User: How does this 64-residue minibinder sit on its target, a response regulator (possibly one domain of it) from a Chloroflexota bacterium?

Starting design: RRSKKARELLKLLREFDEEAEKGDEKSSESFKEKFEELKKLVKEDPDFGKYLKGIEEFEKYLAA

Target: MTTLLYVEDHPPARLLMQAIIAELTDCELITAESGAAARALLTQHTPDLYIIDLDLPDTDGLALAAALTQTHAAPVILVSAYAEAIQTDQFTHSDYVYLAKPLDPDDVAAAVRRALARH

In silico complex, binder last:
Amino acid sequence: MTTLLYVEDHPPARLLMQAIIAELTDCELITAESGAAARALLTQHTPDLYIIDLDLPDTDGLALAAALTQTHAAPVILVSAYAEAIQTDQFTHSDYVYLAKPLDPDDVAAAVRRALARH
Amino acid sequence: RRSKKARELLKLLREFDEEAEKGDEKSSESFKEKFEELKKLVKEDPDFGKYLKGIEEFEKYLAA
Repeated sequence: MTTLLYVEDHPPARLLMQAIIAELTDCELITAESGAAARALLTQHTPDLYIIDLDLPDTDGLALAAALTQTHAAPVILVSAYAEAIQTDQFTHSDYVYLAKPLDPDDVAAAVRRALARH
Repeated sequence: RRSKKARELLKLLREFDEEAEKGDEKSSESFKEKFEELKKLVKEDPDFGKYLKGIEEFEKYLAA
């Protein structure tokens, strides 16, 4: 059973991701509404992939990705509403996969499959 | 059949997420009507029962 952790504070986005993963993949999804909630879930879960929104209420999404992977190494997908601006600066400095909002269900599913195939 | 219903669900959810990212959901009457359509789709199809908790969370979000 492949388990994904999605960190996102916005309920509509969490529901969209739940539906994408359930309908387009065979993975199980667990969600966290904040960086603190995500860290707490790692005491009981070992996700195979992290999907992290860059705009979280309590932390920087990049800082969270570093903290989570240090605890449990796994691939990271970052989600941002500002993907075009990030592509010029941050995407060229990172091994992480980036997805732009609004999320396209097929693009998300493909990114998940590709990230899991590489680990 | 199943994938067609799943695609309809995903399309509605993507539209809601797009409007929520813009911050326009409070001012849109069509957004509220689409949310009622989403609730009906989830409640009327036994394959979508797993989304009921997420619908409840979404309702709390809209009421805030």

Expert: It binds in the model through helices 1 and 3. Every structure and outcome here is computed, and none is measured.

On binder helix 1, L10 and L13 cover a hydrophobic patch made of target L15, L16, A19, I20, L24 and P105. Binder R7, R14 and E21 form salt bridges with target D106, D104 and K101, respectively. On helix 3, binder K50 and Y51 engage target E23, E57 pairs with the target's own R14, and F58 and Y61 meet target P12.

User: With that design as the incumbent, what do L9M and Y51F do together?

Expert: They are predicted to destabilize the complex. Binder position 9 only grazes the target with either side chain. F51 keeps the ring's contacts and adds target A22, but has no hydroxyl to hydrogen-bond with target E23. That loss is a plausible cause, though the substitutions are not separated.

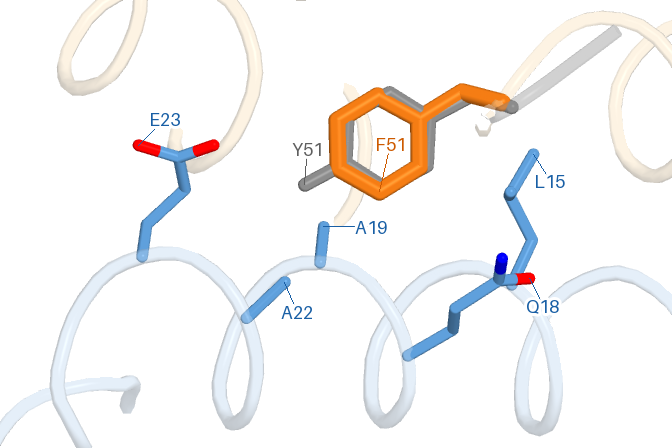
Y51F beside target L15, Q18, A19, A22 and E23, with the old side chain gray, the new one orange and target residues blue. Each close-up shows one of several predicted models, with close polar atoms joined by dashes; only those that persist from model to model count as bonds in the text.

User: What about L10I, E25D and Y61F?

Expert: Predicted stability is about the same, so the incumbent stays. I10 touches the same target residues as leucine, and loop position 25 makes no lasting contact. F61 keeps target P11 and P12 but lets go of H10, while binder R14 loses its salt bridge to target D104. The contacts do not show why these losses are tolerated.

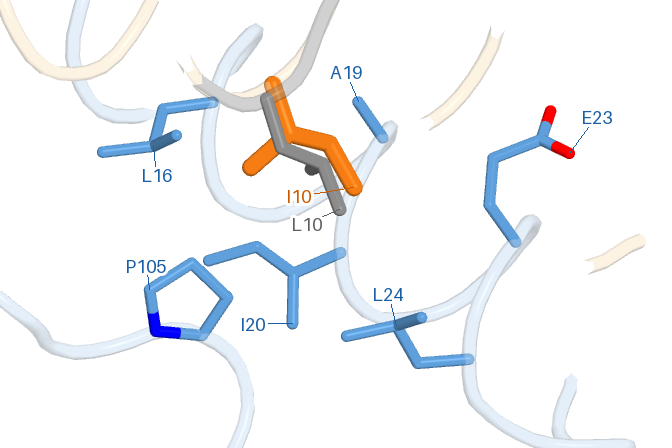
L10I among target A19, I20, L24 and P105.

User: And L13M with Y51F?

Expert: This mutant is predicted to destabilize the complex. M13 extends to target A19, but F51 gives up target L15 and the hydrogen bond to E23. Binder E57 also loses its salt bridge. Suspicion falls on Y51F, which the first mutant shares, although methionine may contribute.

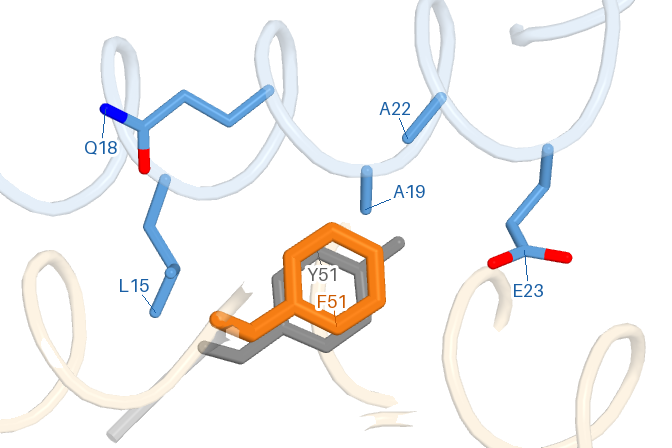
Y51F with target L15, Q18, A19, A22 and E23.

User: What does E57D do alone?

Expert: It leaves predicted stability essentially unchanged and is not kept. Aspartate is one carbon shorter and no longer pairs with target R14, which suggests that this salt bridge adds little.

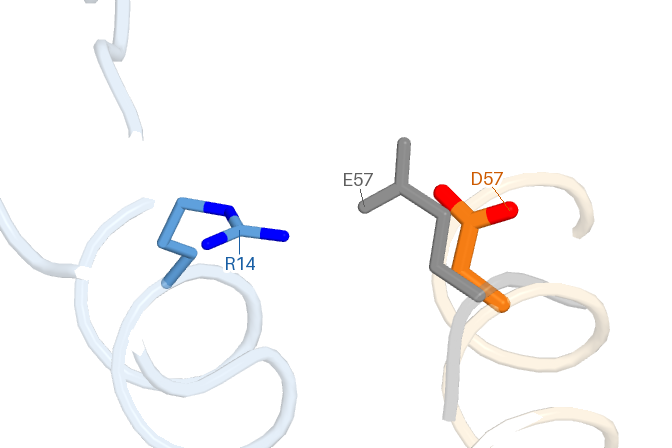
E57D and target R14.

User: How does L10F fare?

Expert: The prediction is a destabilized complex. F10 retains leucine's partners and adds target E23, yet binder R14 loses its salt bridge to target D104, and binder Y61 parts from target H10. The bulkier ring may shift how the whole binder sits.

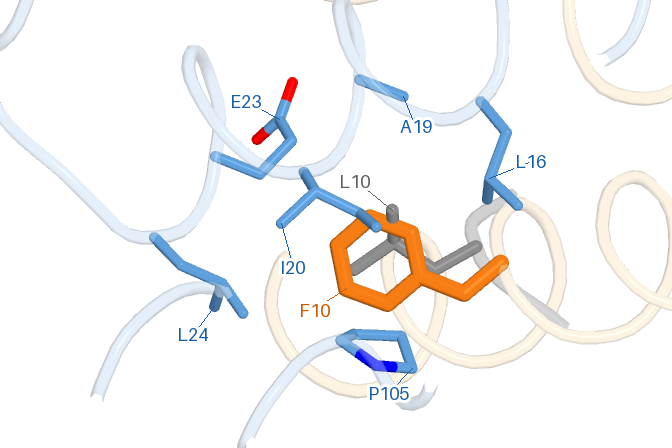
L10F amid target A19, I20, E23, L24 and P105.

User: What happens with Y61S?

Expert: Little change in stability is predicted, and the incumbent stands. Serine abandons target H10, P11 and P12. Meanwhile binder F16 and D17 pick up target P12, and binder F58 reaches target P11, perhaps making up for the missing ring.

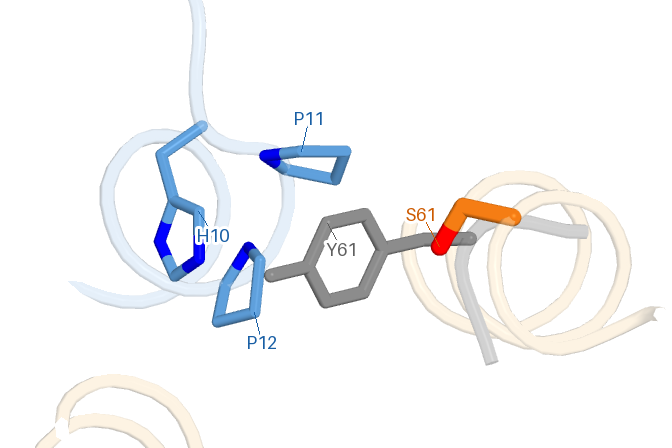
Y61S with target H10, P11 and P12.

User: And F58L?

Expert: F58L is predicted to stabilize the complex, and this mutant becomes the incumbent. On helix 3, leucine touches both target P11 and P12, where phenylalanine meets only P12. Binder F16 and D17 also settle against P12, and D17 hydrogen-bonds to the backbone of target A13. The smaller side chain probably lets both helices fit more closely around the prolines.

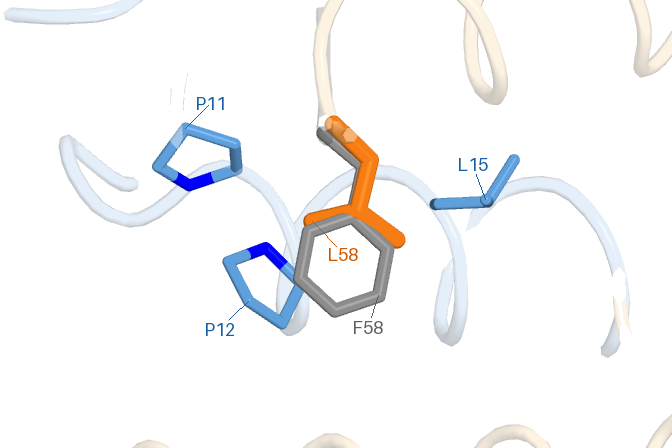
F58L near target P11, P12 and L15.

User: On that background, what do L13V, S30R and D47H do?

Expert: They are predicted to destabilize the complex greatly. Binder positions 30, in helix 2, and 47, in a loop, have no persistent target partner before or after. V13 still touches target L15 and L16, while binder R14 trades packing against target L103 for P105. These small shifts do not account for so large an effect.

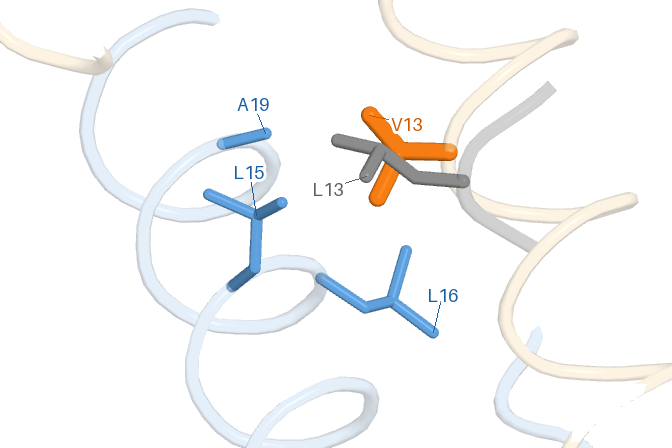
L13V beside target L15, L16 and A19.

User: What about combining L10I, Y51F and Y61F?

Expert: The combination is predicted to destabilize the complex. I10 keeps its partners, but removing the two hydroxyls removes hydrogen bonds to target E23 and H10. Since L10I and Y61F appear together in an earlier neutral mutant, Y51F is the likeliest cause.

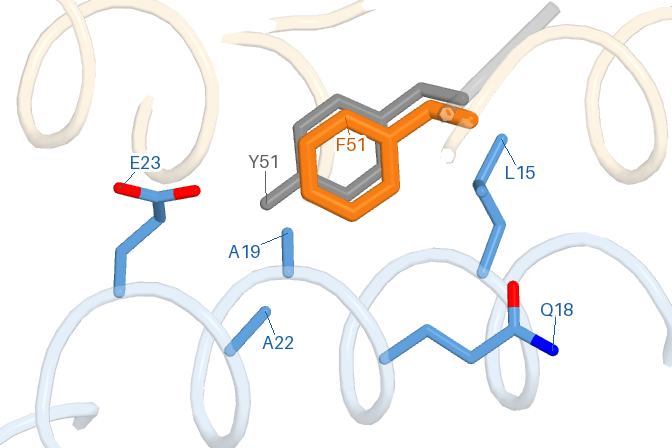
Y51F alongside target L15, Q18, A19, A22 and E23.

User: And L13V by itself?

Expert: Even alone, it is predicted to destabilize the complex greatly. Valine remains against target L15 and L16, but binder L10 loses target P105, and binder R14 loses both its packing and its backbone hydrogen bond at target L103. Shorter, beta-branched and less suited to a helix, valine may seat helix 1 poorly. It could explain the result with S30R and D47H as well.

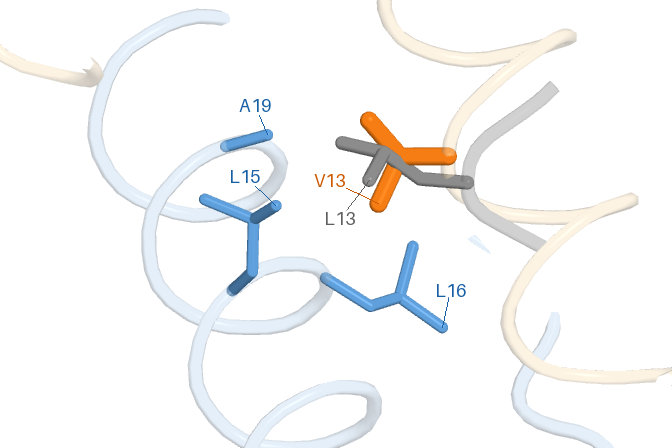
L13V with target L15, L16 and A19.

User: How does Y51F with L52K compare?

Expert: This pair is predicted to destabilize the complex. Binder position 52 in helix 3 holds no regular contact with the target either way. F51 again gains target A22 and forfeits the bond to E23. A new hydrogen bond from binder R14 to the backbone of target P102 apparently does not compensate.

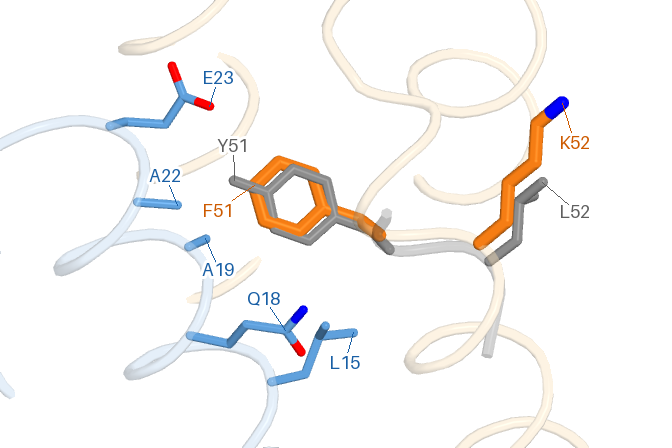
Y51F and L52K with target L15, Q18, A19, A22 and E23.

User: What comes of L10I, V42A and Y51F?

Expert: Strong destabilization of the complex is predicted. Here I10 moves off target L24 and P105 toward L16 and E23, F51 lacks the hydrogen bond, and binder R14 loses packing against target L103 and D104. Position 42 in helix 2 has no consistent target contact, so alanine might act by loosening the binder's own fold, but its share is not isolated.

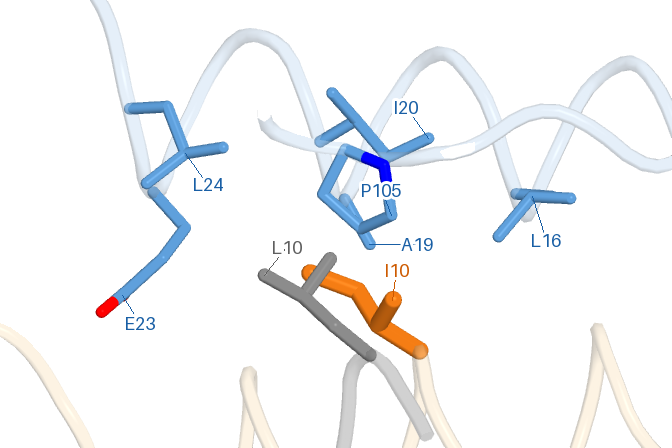
L10I with target L16, A19, I20, E23, L24 and P105.

User: What about F31M with Y61F?

Expert: Together they are predicted to stabilize the complex, and both join F58L in the incumbent. F61 loses the hydrogen bond to target H10 but still lies against H10, P11 and P12. Position 31 in helix 2 does not engage the target, so the contacts leave the gain unexplained. Methionine may adjust the binder's internal packing.

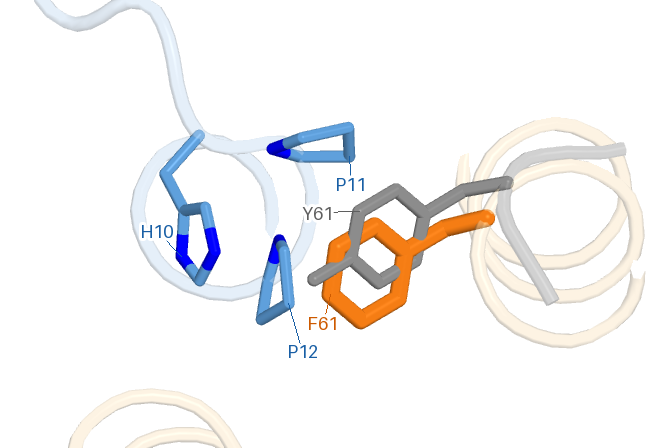
Y61F beside target H10, P11 and P12.

User: From there, what do E57D and F61L do?

Expert: They are predicted to destabilize the complex. D57 drops the salt bridge to target R14, and L61 keeps only target P11, losing H10 and P12. E57D and Y61S are each neutral in the starting design, so either the losses add up or the ring matters more in this incumbent.

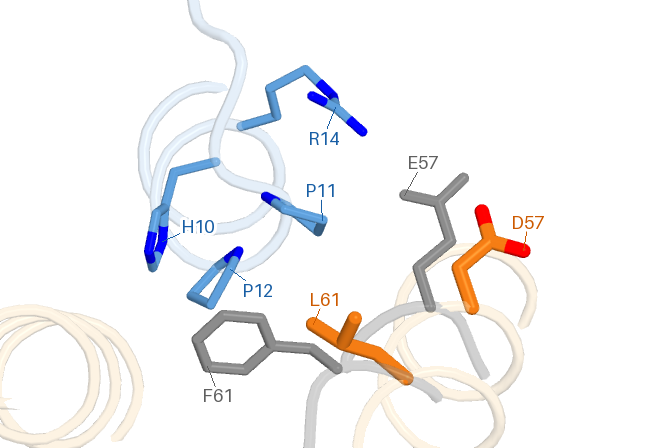
F61L and E57D with target H10, P11, P12 and R14.

User: And A20S, K26A and L41V?

Expert: This mutant is predicted to stabilize the complex, and all three substitutions carry forward. On helix 1, S20 preserves alanine's contact with target P12 and adds a hydrogen bond to target H10, which binder E21 now touches too. Loop position 26 and helix 2 position 41 stay out of the interface. The small hydroxyl is the most visible explanation, although no mutant tests it alone.

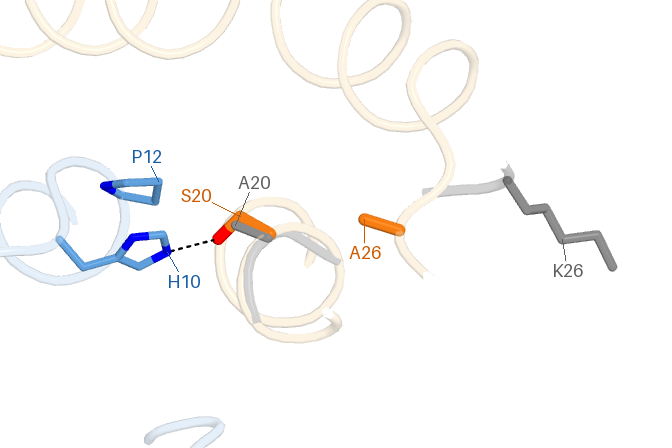
A20S and K26A with target H10 and P12.

User: What does Y51H do?

Expert: Histidine here is predicted to destabilize the complex. It keeps a hydrogen bond to target E23 but no longer reaches L15 or Q18. The backbone of binder K50 also loses its bond to target Q18, and binder L58 leaves target P11. Tyrosine seems to be favored for both its large ring and its polar tip.

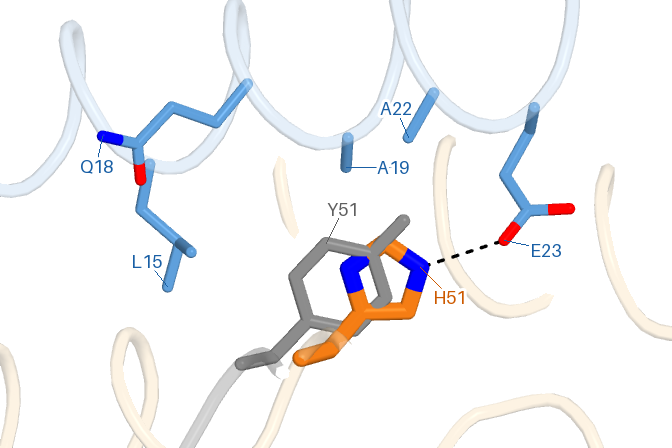
Y51H near target L15, Q18, A19, A22 and E23.

User: How about R14K with F48D?

Expert: The pair is predicted to destabilize the complex. K14 retains the salt bridge to target D104 but loses arginine's packing against target L16, L103 and D104, along with the bond to the L103 backbone. In a binder loop, D48 puts a negative charge near target E23, which phenylalanine only brushes. Binder R7 and K50 lose their salt bridges as well. Either substitution could be responsible.

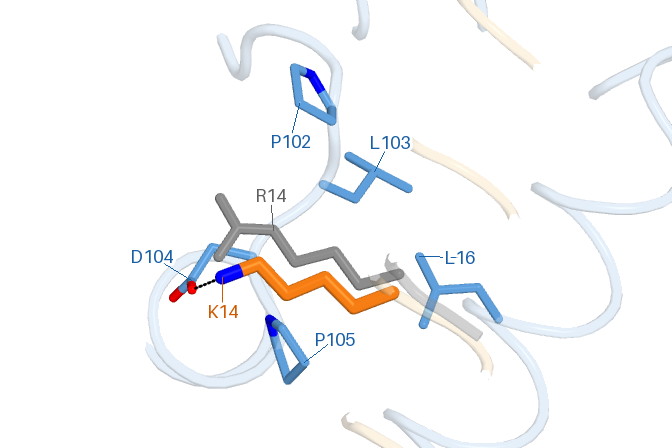
R14K among target L16, P102, L103, D104 and P105.

User: Which design is best overall?

Expert: It is the incumbent carrying A20S, K26A, F31M, L41V, F58L and Y61F. Together these are predicted to stabilize the complex greatly relative to the start, and the interface is modelled with confidence.

Final design: RRSKKARELLKLLREFDEESEKGDEASSESMKEKFEELKKVVKEDPDFGKYLKGIEELEKFLAA

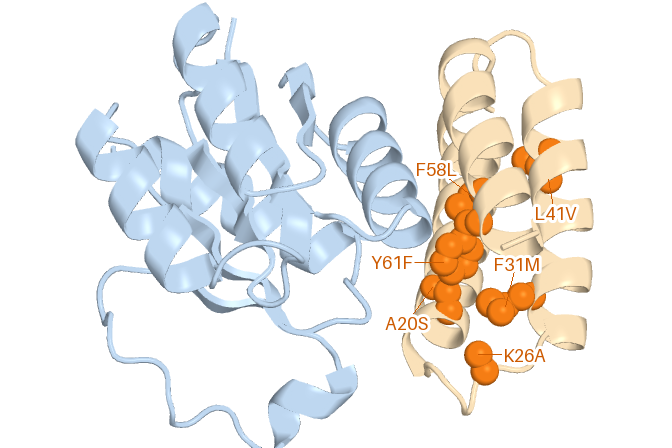
The whole final complex, with the target pale blue, the binder pale orange and side chains that differ from the start as orange spheres.

User: What does this target want from a binder?

Expert: The predictions favor leucines at binder positions 10 and 13 over the central hydrophobic patch, with isoleucine sometimes tolerated at 10. They favor tyrosine at 51, spanning target L15, Q18 and A19 while bonding to E23. Arginine at binder 14 appears useful for combining charge, packing and a backbone hydrogen bond around target L103 and D104.

Near target H10, P11 and P12, they favor leucine at binder 58. Serine at 20 and phenylalanine at 61 also fit there, though their gains come alongside substitutions outside the interface. The salt bridge from binder E57 looks dispensable when lost alone.

The predictions argue most clearly against valine at binder 13, and also against phenylalanine at 10 and histidine at 51. Every mutant containing Y51F fares worse, and on weaker evidence, an acidic side chain near target E23 is best avoided.